# Single-residue swaps in a minibinder against ribosomal processing cysteine protease Prp

The target is ribosomal processing cysteine protease Prp from Erysipelotrichaceae.

Target sequence: MIHIAVNESNHRIVDLEIKGHAGSDVYGHDLVCAVVSGIGTGLCNALDELCGVKDIVVEEGHISIHIQHPSERTELILRTGLIQLQTAMEANRKFIIIKISEV

Starting binder sequence: SPAEETYERYREALRAFYREYRAVSRKVRARGERPSERERERLARAMRRLERAFREARGMSEEERALGFLVVANLARLMRRLLREVAQ

All structures and binding effects described here are predicted rather than measured.

## Serine in place of Glu64

Serine in place of Glu64, in the binder's third helix, is predicted to bind worse than the starting design, which remains the incumbent. The glutamate lies against target His29 and hydrogen-bonds to it, whereas serine only grazes target Leu31. The shorter side chain probably cannot reach the histidine's loop.

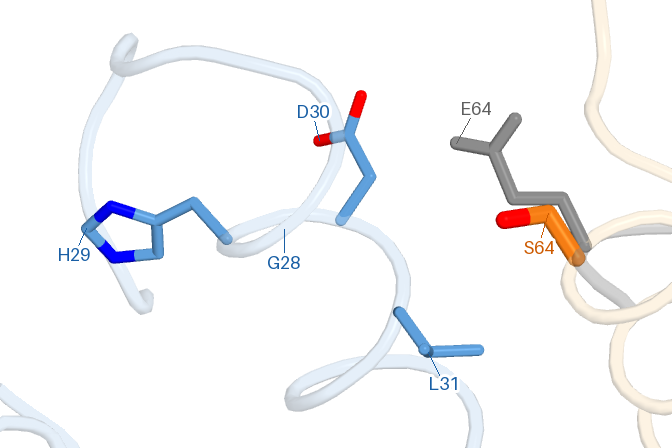
Serine in place of binder Glu64, with the old side chain gray, the new one orange and target Gly28, His29, Asp30 and Leu31 blue. These views use one predicted model apiece and draw its polar contacts as dashes; only those that persist from model to model count as bonds in the text.

## Alanine in place of Leu67

Alanine in place of Leu67, also in helix 3, gives a predicted gain and is carried forward. Leucine contacts Leu31, Ala34 and Val35 on a target helix, and alanine gives up Leu31. Elsewhere, binder Leu70 now meets target Gly38, and binder Arg81 rests against target Asp48. A smaller side chain may let the helices settle closer together.

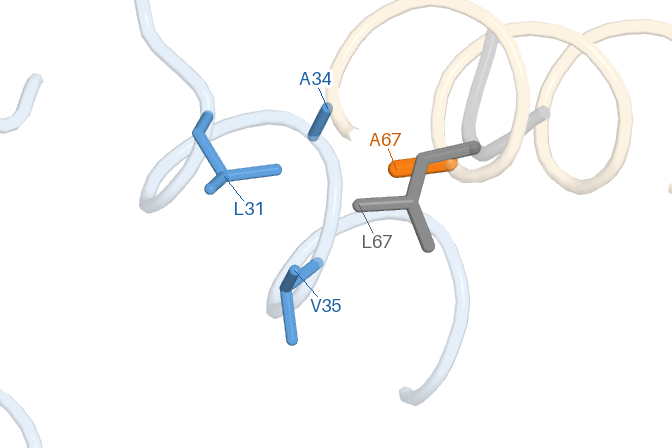
Alanine in place of binder Leu67, beside target Leu31, Ala34 and Val35.

## Histidine in place of Gly68

With histidine in place of Gly68 in helix 3, the variant comes out ahead in the prediction and becomes the incumbent. Glycine scarcely reaches target Ala34, while histidine lies against it and hydrogen-bonds to target Asp30. That aspartate also gains a hydrogen bond from binder Tyr7 and a salt bridge from binder Arg11, and binder Leu78 meets target Thr41. Binder Tyr7 and Arg81 lose their packing with target Gly28 and Asp48, respectively. Filling the gap and engaging Asp30 plausibly outweigh those losses.

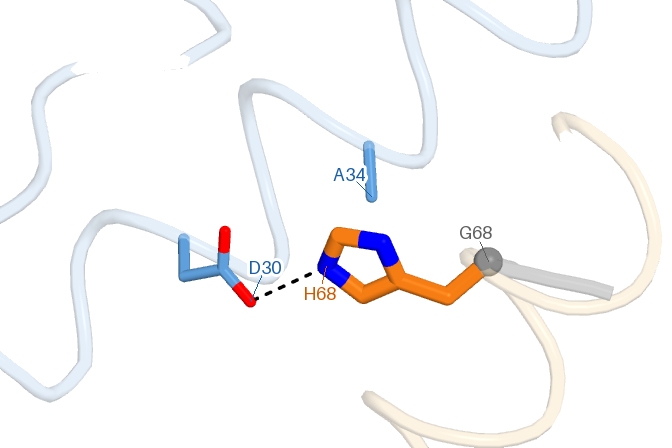
Histidine in place of binder Gly68, with target Asp30 and Ala34.

## Aspartate in place of Glu63

Aspartate in place of Glu63 in helix 3 is predicted to be tolerated, without displacing the incumbent. Both acids contact target Leu31, so the extra methylene of glutamate seems dispensable.

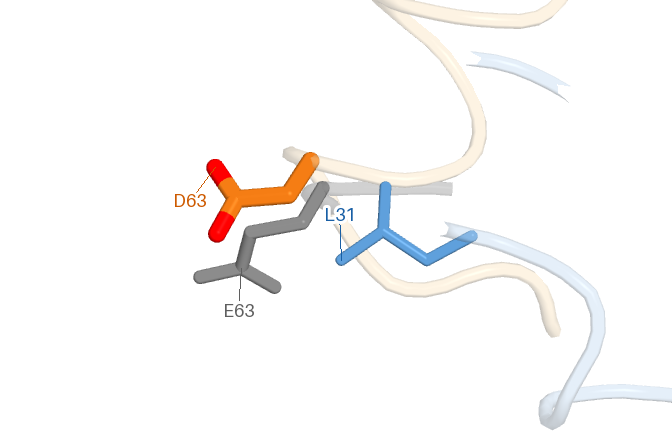
Aspartate in place of binder Glu63, next to target Leu31.

## Glutamine in place of Arg15

Glutamine in place of Arg15, in the binder's first helix, leaves predicted binding about level and is not kept. Arginine rests against Glu60 in a target loop, and glutamine preserves that contact while adding a hydrogen bond. A neutral polar side chain appears adequate in this design.

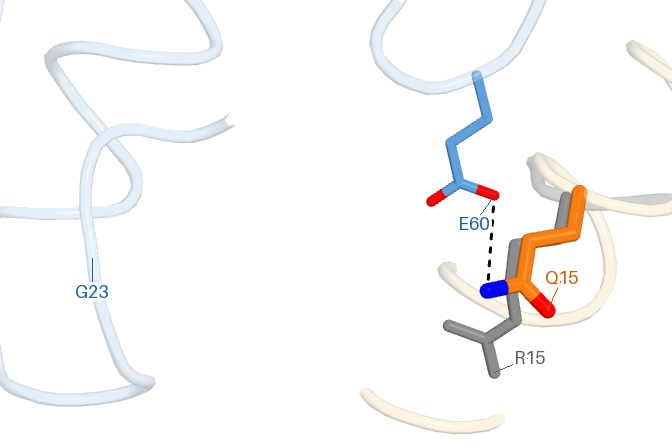
Glutamine in place of binder Arg15, with target Gly23 and Glu60.

## Arginine in place of Glu8

Arginine in place of Glu8 in helix 1 is expected to enhance affinity, and this variant becomes the incumbent. Neither residue touches the target consistently, so contacts do not explain the gain. One possibility is that the charge reversal suits the site's acidic residues at longer range.

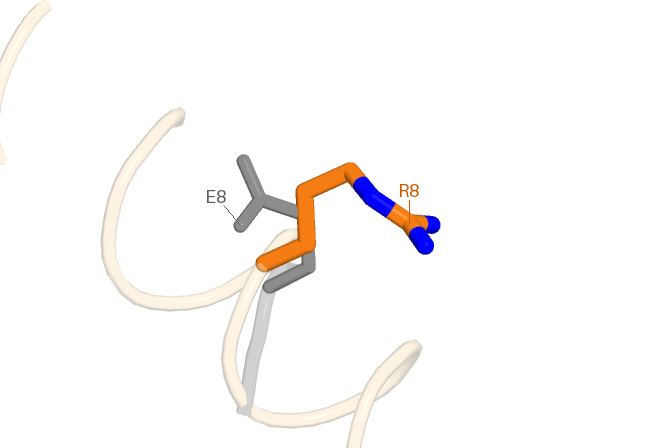
Arginine in place of binder Glu8, with no target residue near enough to be drawn.

## Arginine in place of Ala30

Predicted binding is essentially unchanged with arginine in place of Ala30 in helix 1, and alanine stays. Alanine has no lasting contact with the target, and arginine only brushes target Asp55 and Val57. The added charge forms no salt bridge, which may be why it brings no benefit.

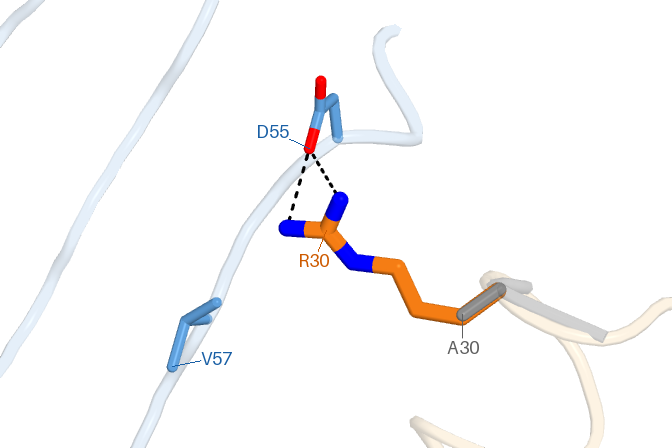
Arginine in place of binder Ala30, near target Asp55 and Val57.

## Proline in place of Ser61

Proline in place of Ser61, in the loop before helix 3, ties with the incumbent in the prediction and is not adopted. Serine has no regular partner on the target, whereas the proline ring meets target Gly28. This small loop-to-loop contact apparently adds little.

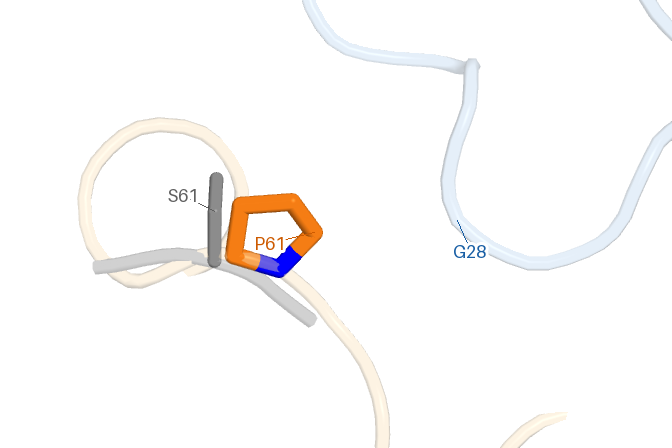
Proline in place of binder Ser61, beside target Gly28.

## Serine in place of Arg29

Serine in place of Arg29 in helix 1 is predicted to be neutral, so the incumbent stands. Arginine lies against target Lys54, bringing positive charges close together. Serine largely withdraws from the lysine, and binder Ala3 picks up a contact with target Tyr27. Lost packing and relieved repulsion may roughly cancel.

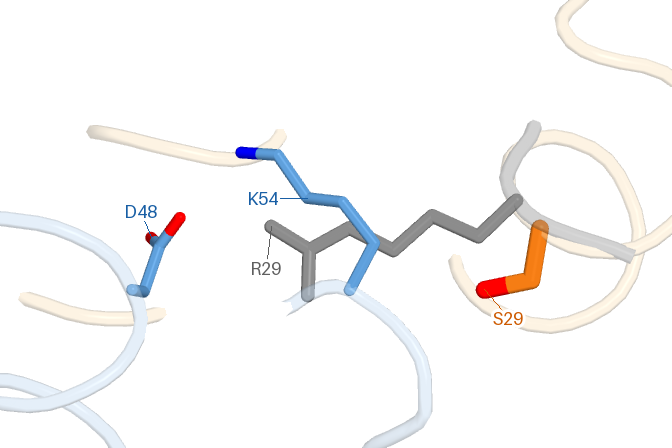
Serine in place of binder Arg29, with target Asp48 and Lys54.

## Serine in place of Tyr18

A large predicted loss follows from serine in place of Tyr18 in helix 1, and tyrosine is retained. The tyrosine spans target Val58, Glu59 and Glu60, at the end of a strand, while serine reaches only Glu59. Binder Tyr21 also loses target Val58, and binder Val71 loses target Ala34. The broad aromatic side chain probably both covers the strand and helps seat its neighbours.

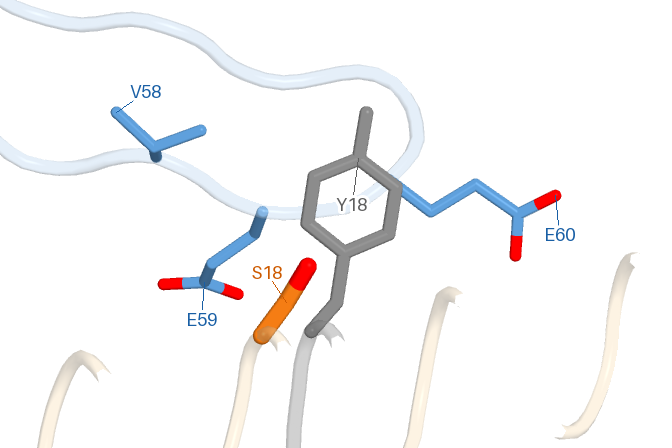
Serine in place of binder Tyr18, with target Val58, Glu59 and Glu60.

## Glutamate in place of Ala67

Glutamate in place of Ala67 in helix 3 comes out behind in the prediction, leaving alanine in place. It keeps target Ala34 and Val35 and regains the Leu31 contact that leucine had. Both larger residues trail alanine, which suggests that bulk is unwelcome here. A carboxylate may also pay to shed water against this nonpolar patch.

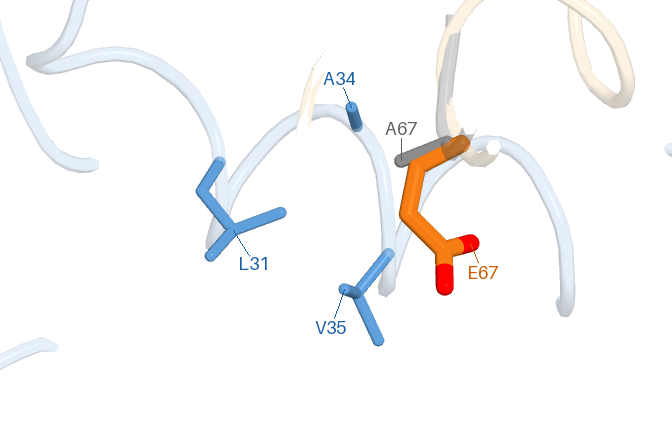
Glutamate in place of binder Ala67, beside target Leu31, Ala34 and Val35.

## Leucine in place of Arg22

Leucine in place of Arg22 in helix 1 is predicted to bind about as well as the incumbent and is not carried forward. Arginine contacts target Val57 and forms a salt bridge with target Glu59, whereas leucine simply rests on Glu59. Meanwhile, binder Arg15 gains a salt bridge with target Asp25, and binder Glu85 is no longer close to the like-charged target Asp48. These shifts may compensate for the lost pair.

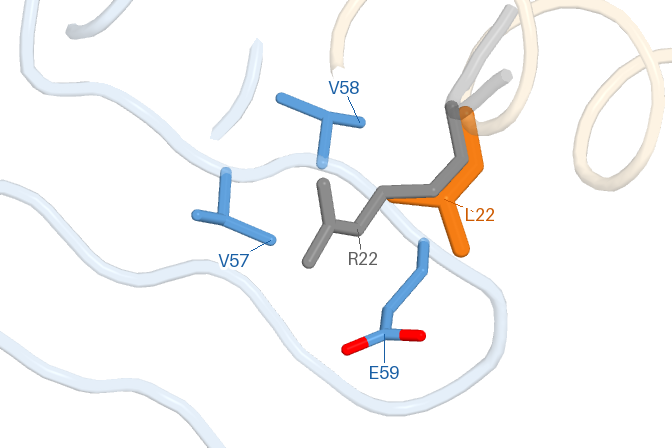
Leucine in place of binder Arg22, with target Val57, Val58 and Glu59.

## Methionine in place of Arg15

Methionine in place of Arg15 in helix 1 is predicted to be severely damaging, and arginine stays. In the current incumbent, the arginine both contacts target Glu60 and forms a salt bridge with it. The variant cannot be placed reliably on the target, so its contacts are unknown. Since glutamine is tolerated in an earlier design, the position may need a hydrogen-bond donor more than a charge.

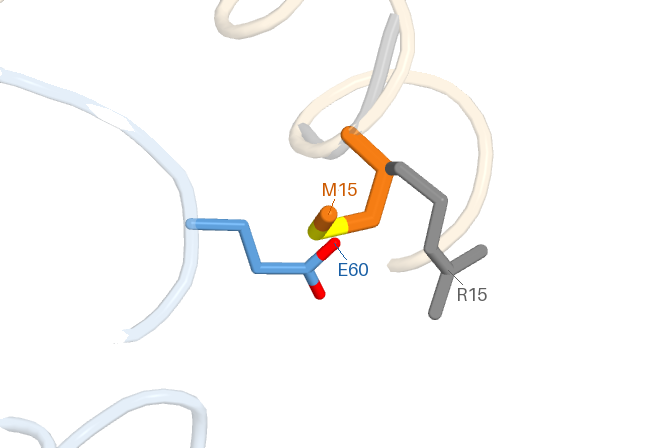
Methionine in place of binder Arg15, laid onto the earlier design's pose beside target Glu60.

## Arginine in place of Asn74

Arginine in place of Asn74, midway along helix 3, is expected to reduce affinity sharply and is discarded. Asparagine hydrogen-bonds to target Thr41 and to the backbone of target Gly38. Arginine lies against target Thr41 and Gly42 but loses those bonds, although a backbone hydrogen bond with target Asn45 survives. Binder Arg22, Leu70 and Arg77 also lose their packing with target Val57, Gly38 and Asn45, respectively. The glycine-bearing face of the target helix probably allows a close approach that suits a compact amide and leaves little room for arginine.

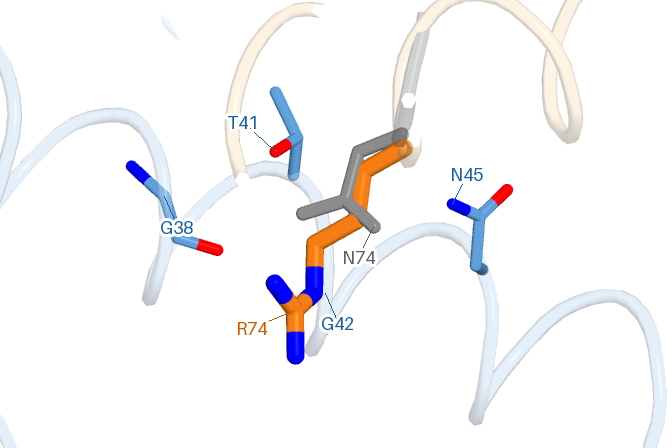
Arginine in place of binder Asn74, with target Gly38, Thr41, Gly42 and Asn45.

## Glutamine in place of Leu75

With glutamine in place of Leu75 in helix 3, the design is predicted to bind far worse, and the incumbent holds. Either residue makes only glancing contact with target Thr41 and Val58, so direct contacts explain little. Binder Tyr21 and Val71 lose target Val58 and Ala34, respectively, although binder Ala3 gains target Tyr27. Leucine may provide nonpolar packing that keeps helices 1 and 3 aligned.

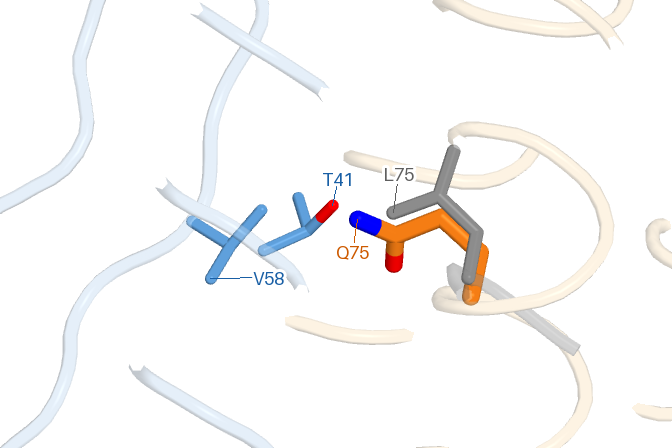
Glutamine in place of binder Leu75, near target Thr41 and Val58.

## Asparagine in place of Arg77

Asparagine in place of Arg77 in helix 3 gives a predicted loss and is dropped. Arginine lies along target Asn45 and forms a salt bridge with target Glu49, while asparagine only skims Asn45. Binder Glu85 is no longer near target Asp48, but that relief from like charge seems too small to offset the lost contacts.

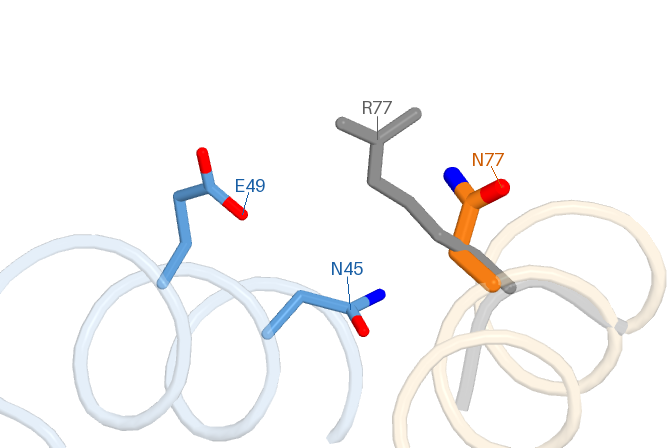
Asparagine in place of binder Arg77, with target Asn45 and Glu49.

## Serine in place of Arg77

Serine in place of Arg77 comes out behind the incumbent in the prediction, so arginine remains. Serine hydrogen-bonds to target Asn45 but cannot replace the salt bridge with target Glu49. Both short, neutral replacements lose that pair, which points to a need for reach and positive charge.

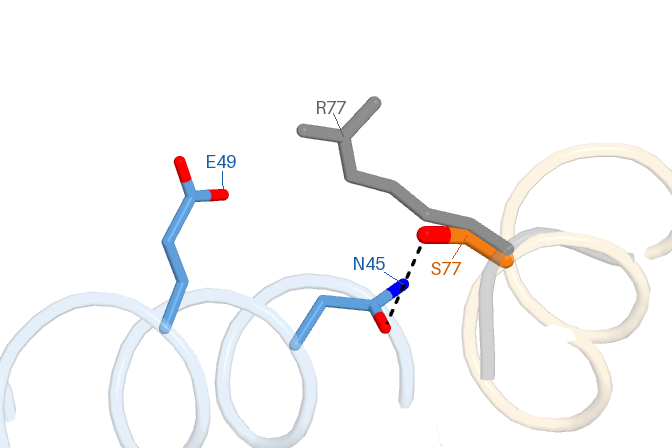
Serine in place of binder Arg77, with target Asn45 and Glu49.

## Glutamate in place of Arg11

Glutamate in place of Arg11 in helix 1 is predicted to be damaging and is not kept. The salt bridge with target Asp30 gives way to neighbouring negative charges. Turning attraction into repulsion is the likely cause.

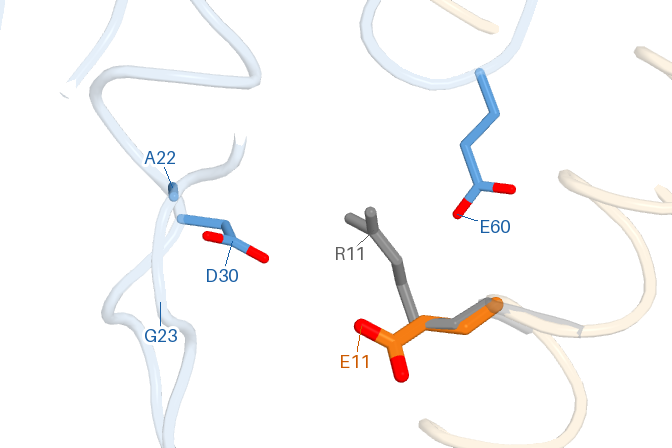
Glutamate in place of binder Arg11, with target Ala22, Gly23, Asp30 and Glu60.

## Threonine in place of His68

Threonine in place of His68 in helix 3 is expected to reduce affinity, and histidine is retained. In the incumbent, histidine still lies against target Ala34, although its earlier hydrogen bond to target Asp30 is no longer seen. Threonine, like the original glycine, hardly reaches Ala34, suggesting that the ring's value lies largely in filling this space.

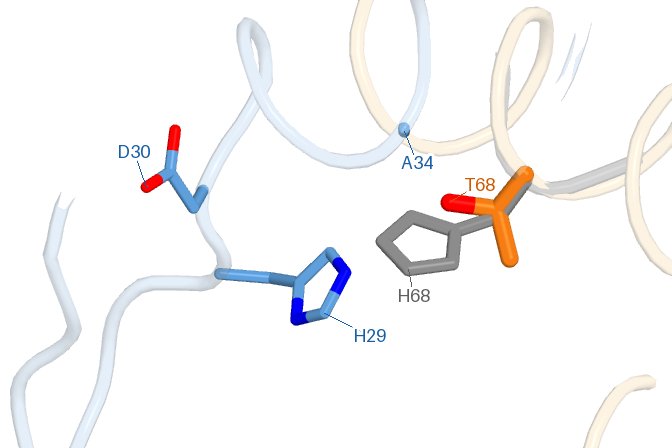
Threonine in place of binder His68, with target His29, Asp30 and Ala34.

## The resulting design

The best design carries alanine in place of Leu67, histidine in place of Gly68 and arginine in place of Glu8. It is predicted to bind far better than the starting design, and its interface is modelled with confidence.

Final binder sequence: SPAEETYRRYREALRAFYREYRAVSRKVRARGERPSERERERLARAMRRLERAFREARGMSEEERAAHFLVVANLARLMRRLLREVAQ

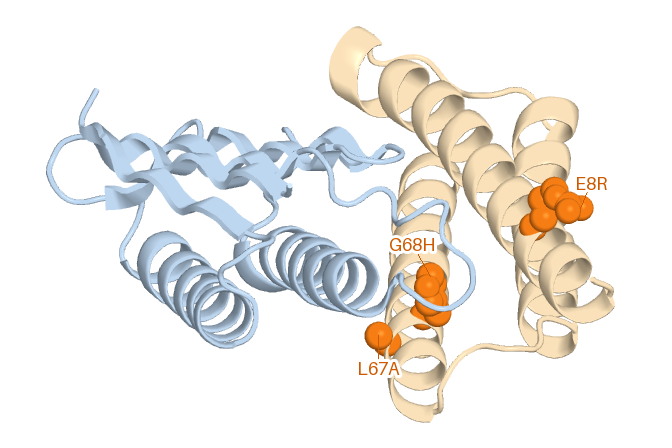
The whole final complex, with the target pale blue, the binder pale orange and the changed side chains Arg8, Ala67 and His68 as orange spheres.

## What the target wants from a binder

Along binder helix 3, the predictions favor a close fit to the target's helical surface. That means a small residue at position 67, a side chain such as histidine at 68 that reaches target Ala34, and a compact amide at 74 that hydrogen-bonds to target Gly38 and Thr41. Nonpolar leucine is preferred at 75, and arginine at 77 opposite target Glu49.

On binder helix 1, they favor tyrosine at 18 across target Val58 to Glu60, a positive charge at 11 facing target Asp30, and a hydrogen-bond donor at 15 facing target Glu60. Arginine is preferred to glutamate at 8 despite making no steady contact. Binder positions 22, 29, 30, 61 and 63 each accept the one swap tried, without benefit.

The largest predicted penalties come from removing the ring at 18, or from placing methionine at 15, arginine at 74 or glutamine at 75. The predictions also argue against bulk at 67, an acid at 11, and shorter side chains at 64, 68 and 77.